Substitutions in a minibinder against a phage protein

The site on this phage protein asks a binder to handle charge and grease together. Its helices display leucine, isoleucine and phenylalanine among several arginines, whose long hydrocarbon stems end in positive charges that need water or a polar partner.

Target sequence: MDNAKKWAEENLEAFKQRMRISTTDSNELANLTKMLVASYTSILRLVGVSDASDPEVEELIYERSRYVYNDALDEFRENYAQNIRDVFLVHHSEESEESDDKITESGLMSNN

Starting binder sequence: SKALERKRKRKLRRLIRNLQALYEEFLKVKDNEEAREVYLEMMEALVKEIIEARGEVEEPTAAEEAGVASAKAKLEEVKAIVAQ

A model of the two together, with the target as the first chain:
Amino acid sequence: MDNAKKWAEENLEAFKQRMRISTTDSNELANLTKMLVASYTSILRLVGVSDASDPEVEELIYERSRYVYNDALDEFRENYAQNIRDVFLVHHSEESEESDDKITESGLMSNN
Amino acid sequence: SKALERKRKRKLRRLIRNLQALYEEFLKVKDNEEAREVYLEMMEALVKEIIEARGEVEEPTAAEEAGVASAKAKLEEVKAIVAQ
Repeated sequence: MDNAKKWAEENLEAFKQRMRISTTDSNELANLTKMLVASYTSILRLVGVSDASDPEVEELIYERSRYVYNDALDEFRENYAQNIRDVFLVHHSEESEESDDKITESGLMSNN
Repeated sequence: SKALERKRKRKLRRLIRNLQALYEEFLKVKDNEEAREVYLEMMEALVKEIIEARGEVEEPTAAEEAGVASAKAKLEEVKAIVAQ
């Protein structure tokens, strides 16, 4: 299943609204869809997740697409580096926090 | 206090674990030029946080010290890969 294309099609109108784009030209709409597909794929890879159900992931997809639209993609990474990292950690750190707490207590006891 | 030191050590260990997660995800995407650069930037920022958190711990264990060293080594490995 092509989740990137499905997501892009479902969210194209919301993206157009955010960008204040009113075009009905099919070539321009196809380009916007391609931007959303590319951004979906890129952001999921960067934050290490399998879908865009988290609103923070969706926001990153929209923001990357906005930078692509404005021919400024190289600036996206600098401006969003902290946000990308924060979203990554939200999805990866909860599994490890419980383990560290247990290891920390065990380590203190075993240092006898 | 003892409770504050435990909190500082938990933060340090959490950051080290988070660096490991970044490294593992990097390995899955290291052939993608955009991703490898972004992950390197994330790892650089996180190692900086690890160094700062280590400085707040008064009595680190050998495991914690090894974890800090390992995090730094992983960053250097990733730098070398990205430089290719």

All structures and binding effects here are model predictions, and experiments might show something different.

The starting minibinder has 84 residues. Its first helix lies against target F88 and L89, while its second covers target L46 and I84 and forms salt bridges with target R64, R77 and R85. Each trial makes one substitution in the best design so far and is compared with that design.

Trial 1 makes A35F in the binder's second helix, where alanine rests against target R45. The variant is predicted to lose much of its affinity and is set aside. No reliable bound arrangement emerges, so new contacts cannot be assigned, but the ring is probably too large for the space.

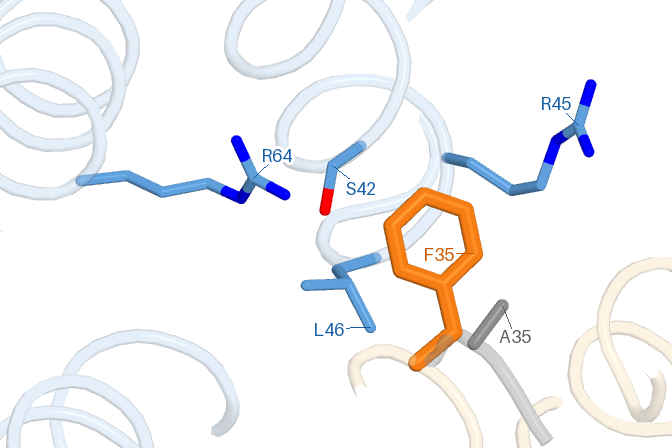
A35F near target S42, R45, L46 and R64, with the old side chain gray, the new one orange and target residues blue. Each close-up shows one of several predicted models, with close polar atoms joined by dashes; the text follows the consensus of the predictions, so the two can differ.

Trial 2 makes E41L in the second helix, replacing a glutamate that only grazes target R77. The substitution renders the modelled binder stickier and is carried forward. Leucine lies against target R77, E78 and A81. The binder also shifts, giving its E34 a salt bridge to target R77 and bringing its V38 against target I84. A nonpolar side chain likely suits this patch of alanine and side-chain stems better than an acid does.

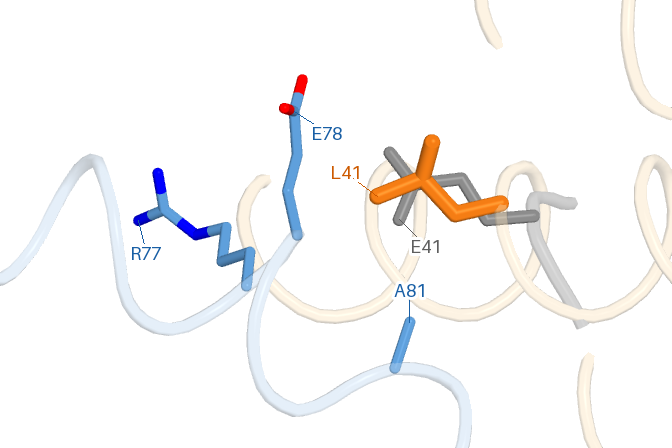
E41L beside target R77, E78 and A81.

Trial 3 makes T61S in a binder loop that has no lasting contact with the target. Predicted binding is about the same, and threonine stays. Serine makes no lasting contact either, so the lost methyl group seems unimportant.

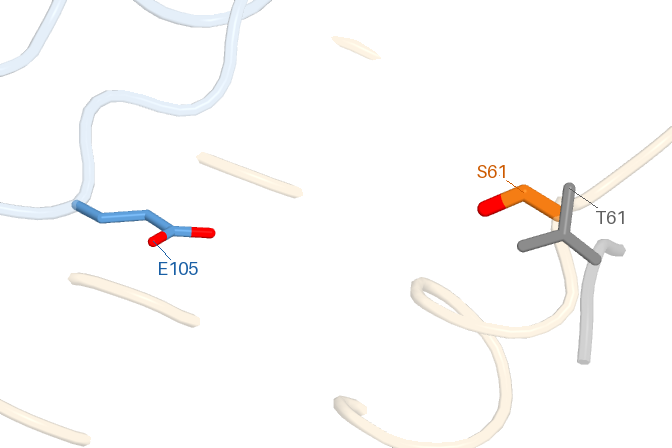
T61S with target E105.

Trial 4 makes V38D in the second helix, where valine nestles among target L46, R77 and I84. The substitution strongly disfavors binding in the prediction and is dropped. The complex can no longer be modelled with confidence. Burying a carboxylate among these largely nonpolar contacts would probably cost too much in lost hydration, even with an arginine nearby.

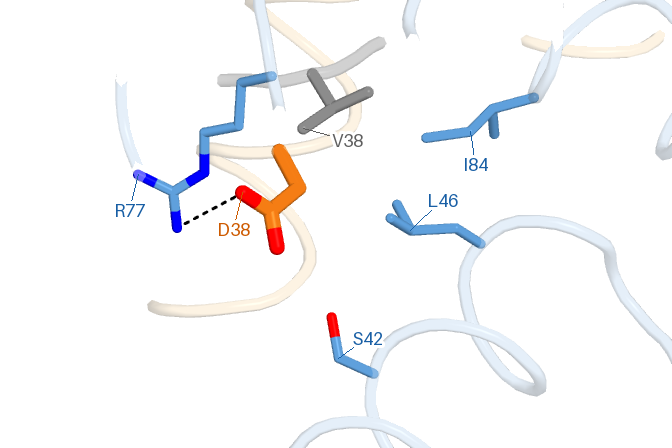
V38D among target S42, L46, R77 and I84.

Trial 5 makes R10N in the first helix, where arginine touches target D100. With it, the binder is expected to hold the target about as firmly, and arginine stays. Asparagine has no persistent partner, suggesting that the old contact contributes little.

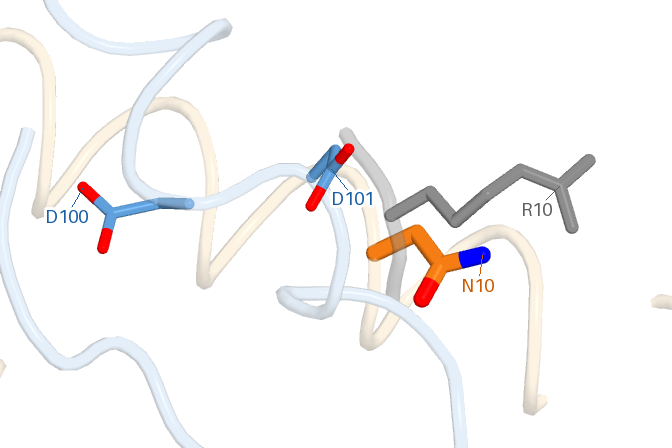
R10N near target D100 and D101.

Trial 6 makes L41F, replacing the second-helix leucine that covers target R77, E78 and A81. This variant suffers a large loss of predicted affinity, so leucine remains. Phenylalanine keeps only target A81, and binder E34 loses its packing and salt bridge with target R77. Shape appears to matter as well as hydrophobicity, with the rigid ring fitting less well than a branched chain.

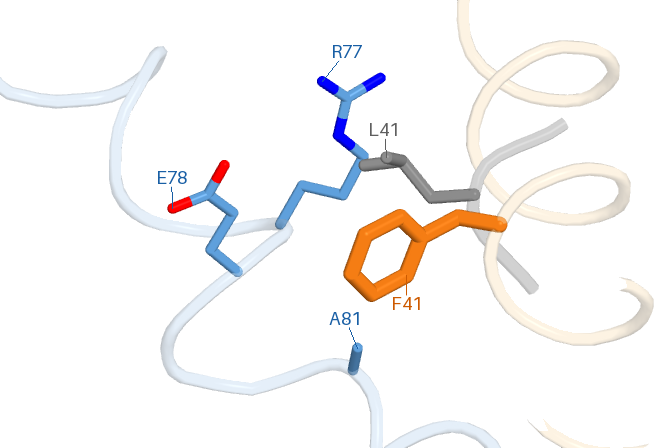
L41F beside target R77, E78 and A81.

Trial 7 makes R17L in the first helix, where arginine pairs with target E97 and touches target I103. The modelled binder is no more or less sticky, and arginine is retained. Leucine meets target I103 and L108, so nonpolar contact may offset the lost salt bridge, or neither may matter much.

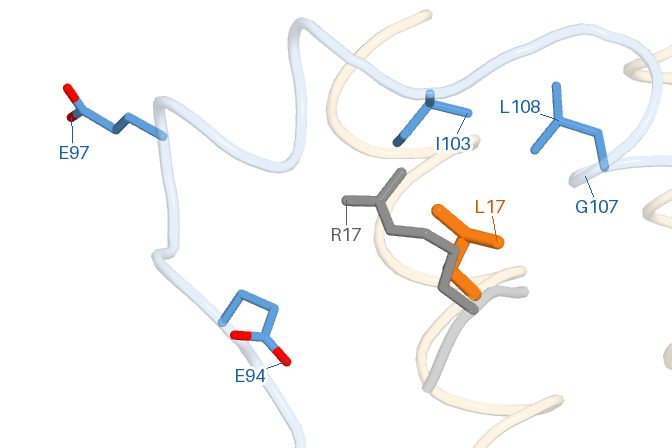
R17L near target E97, I103 and L108.

Trial 8 makes I51V at a second-helix position with no sustained target contact. The prediction is essentially indistinguishable from that for the best design so far, which stands. Although the binder shifts, valine also stays out of the interface, which likely explains the tolerance.

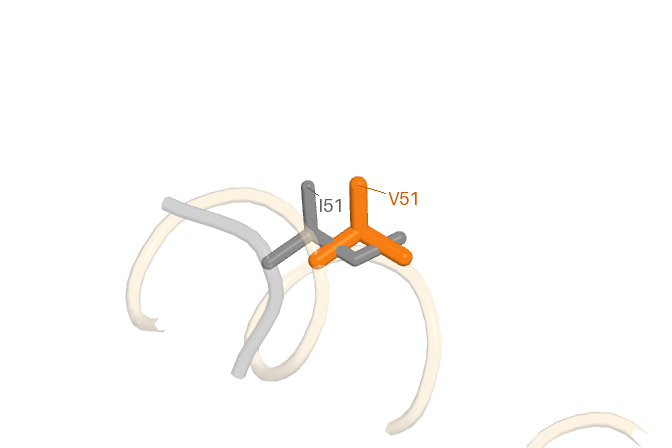
I51V, with no target residue close enough to draw.

Trial 9 makes L46T in the binder's second helix, where leucine only brushes target R85. The substitution strongly favors predicted binding and is carried forward. Threonine forms a hydrogen bond to target R85. A small hydroxyl-bearing side chain plausibly gives this arginine a polar partner that leucine cannot provide.

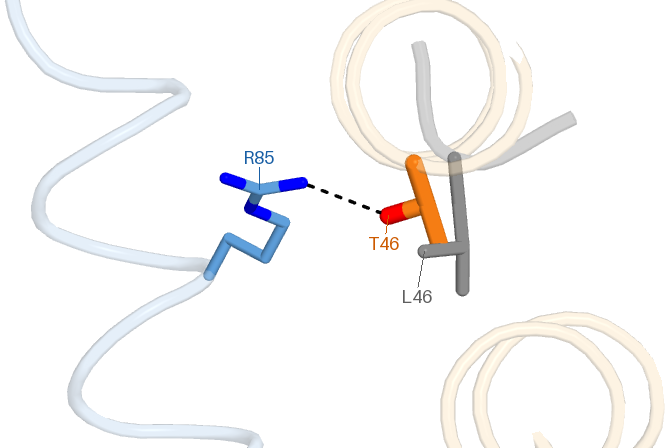
Binder L46T beside target R85.

Trial 10 makes E25H in the first helix, where glutamate lies against target F88 and H92. With it, the binder is predicted to hold the target more firmly, and histidine is adopted. It keeps the contact with target F88 and forms a hydrogen bond to the backbone of target R45. As the binder shifts, its L22 reaches target R85 and its M42 reaches target A81. In exchange, binder A35 eases away from target R45, and binder Y39 loses both its hydrogen bond to that residue's backbone and its contact with target F88. Histidine's ability to pack and hydrogen bond at once may explain the gain, though the rearrangement could also contribute.

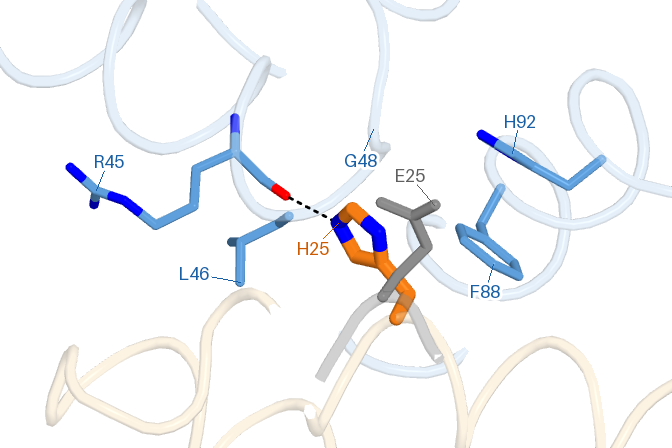
E25H among target R45, F88 and H92.

Trial 11 makes E34L in the second helix, replacing a glutamate that hydrogen bonds to target S42 and forms a salt bridge with target R64. The variant's computed affinity falls sharply, and glutamate stays. The binder takes a different pose, with leucine against target L46, R77 and A81. The lost polar pairings probably help set the binder's position on the target.

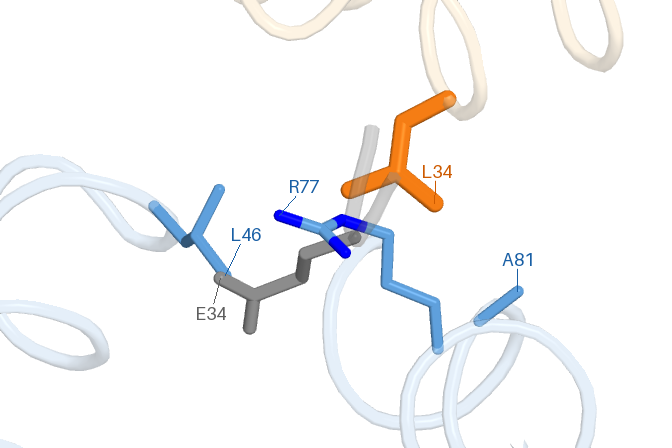
E34L near target L46, R77 and A81, with the old binder laid onto the new pose.

Trial 12 makes R6M early in the first helix, where arginine has no regular target partner. The substitution leaves the modelled binder about as sticky and is not kept. Methionine finds no regular partner either, consistent with a position outside the interface.

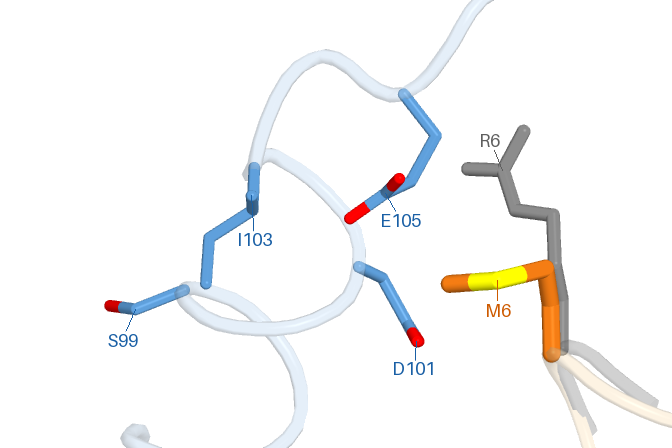
R6M with target S99, D101, I103 and E105.

Trial 13 makes A21L in the first helix, where alanine touches target F88. Predicted binding is hard to tell from that of the best design so far, so alanine remains. Leucine touches target F88 and also S93. There seems to be room here, but the added contact brings no evident benefit.

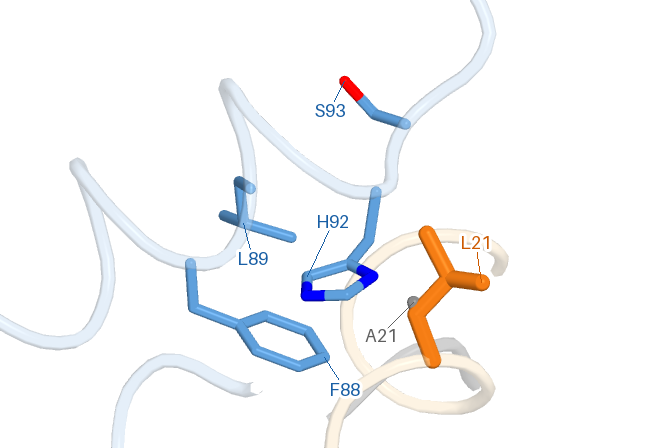
A21L near target F88, L89, H92 and S93.

Trial 14 makes A45S in the second helix, where alanine just reaches target Q82 and R85. Its computed influence on binding is neutral, and it is not carried forward. Serine hydrogen bonds to target Q82 as the binder shifts. That bond may merely replace ones that both groups make with water.

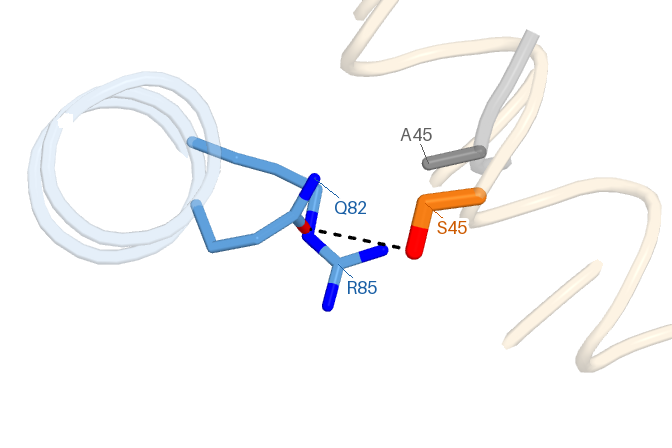
Binder A45S beside target Q82 and R85.

Trial 15 makes A35L in the second helix, where alanine now only skims target R45 and L46. With it, the binder is predicted to hold the target less firmly, and alanine stays. Leucine contacts target S42, R45 and L46, and the binder shifts. Binder Y39 regains target F88, but binder H25, V29 and N32 all lose their interactions with target R45. As with the more damaging phenylalanine, the likely problem is bulk, which here seems to lever other binder residues off the target.

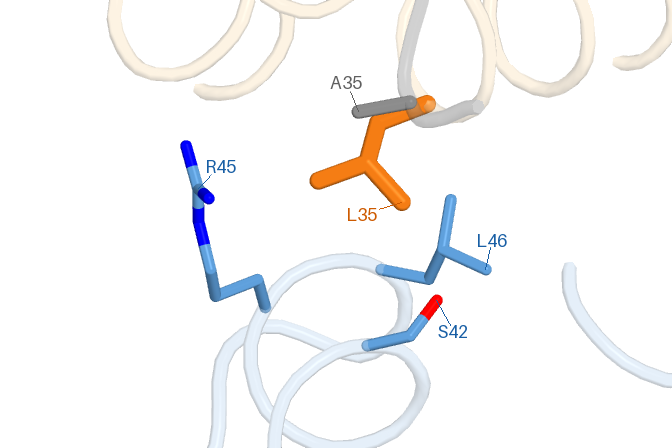
A35L among target S42, R45 and L46.

Trial 16 makes Y39F in the second helix, where tyrosine lies against target L46 and hydrogen bonds to its backbone. The variant keeps its predicted affinity, and tyrosine is retained. Phenylalanine lacks the hydrogen bond but contacts target L46 and F88, suggesting that ring packing can make up for the missing hydroxyl.

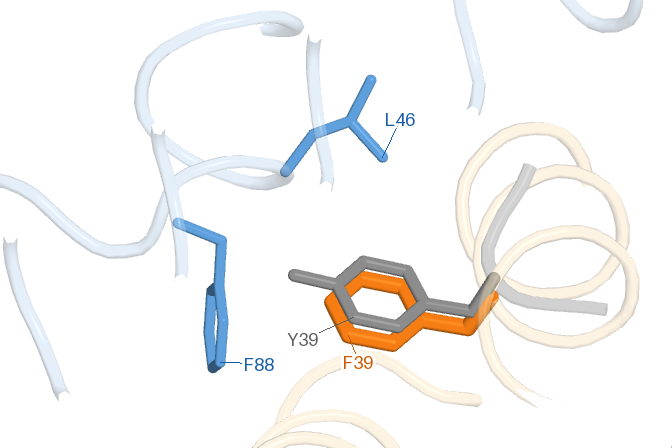
Y39F beside target L46 and F88.

Trial 17 makes E37K in the second helix, where glutamate lies along target R77 and forms a salt bridge with it. The modelled binder is neither stickier nor less sticky, and glutamate stays. Lysine still touches target R77, despite bringing like charges together. The contacts do not explain why this reversal is tolerated.

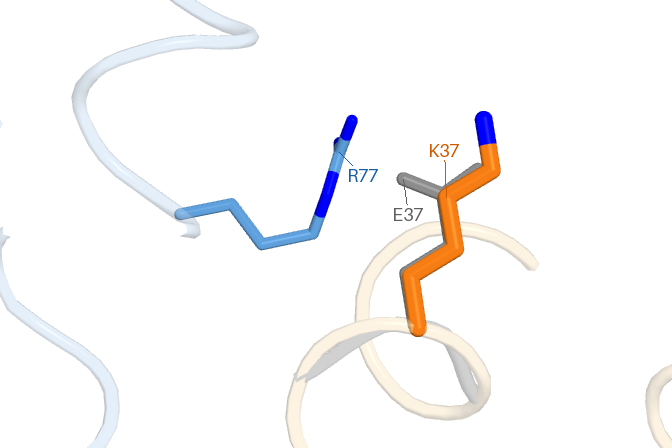
E37K beside target R77.

The best design overall is the one from trial 10, carrying E41L, L46T and E25H. It is predicted to bind far better than the start, and its interface is modelled with confidence.

Final binder sequence: SKALERKRKRKLRRLIRNLQALYEHFLKVKDNEEAREVYLLMMEATVKEIIEARGEVEEPTAAEEAGVASAKAKLEEVKAIVAQ

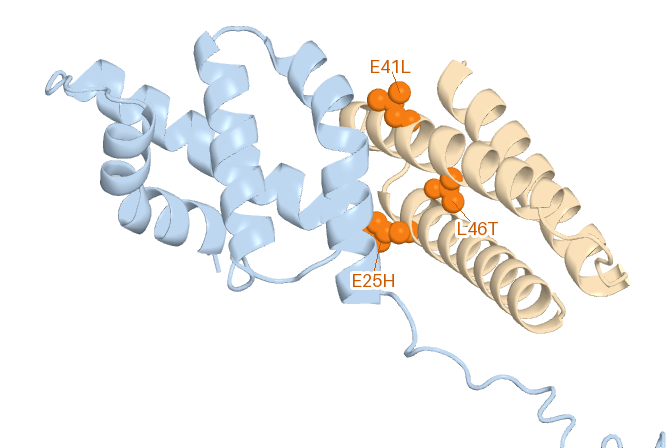
The final complex, with the target pale blue, the binder pale orange and the side chains changed by E25H, E41L and L46T as orange spheres.

The predictions favor a nonpolar center bordered by well-placed polar groups. At the center, they favor valine at binder position 38, against target L46 and R77, and leucine at 41, across target R77, E78 and A81. Around it, they favor glutamate at 34 for target S42 and R64, threonine at 46 for target R85, and histidine at 25 for target F88 and the backbone of target R45. Binder position 35 does best as alanine, while 39 accepts tyrosine or phenylalanine. Binder L22, M42 and E49 also meet target R85, but their importance is untested.

The predictions argue against bulk at binder position 35, an acid at 38, phenylalanine at 41 and trading the polar contacts at 34 for leucine. They are indifferent to the substitutions tried at binder positions 6, 10, 17, 21, 37, 45, 51 and 61, so an added contact or hydrogen bond is not in itself a reason to expect tighter binding.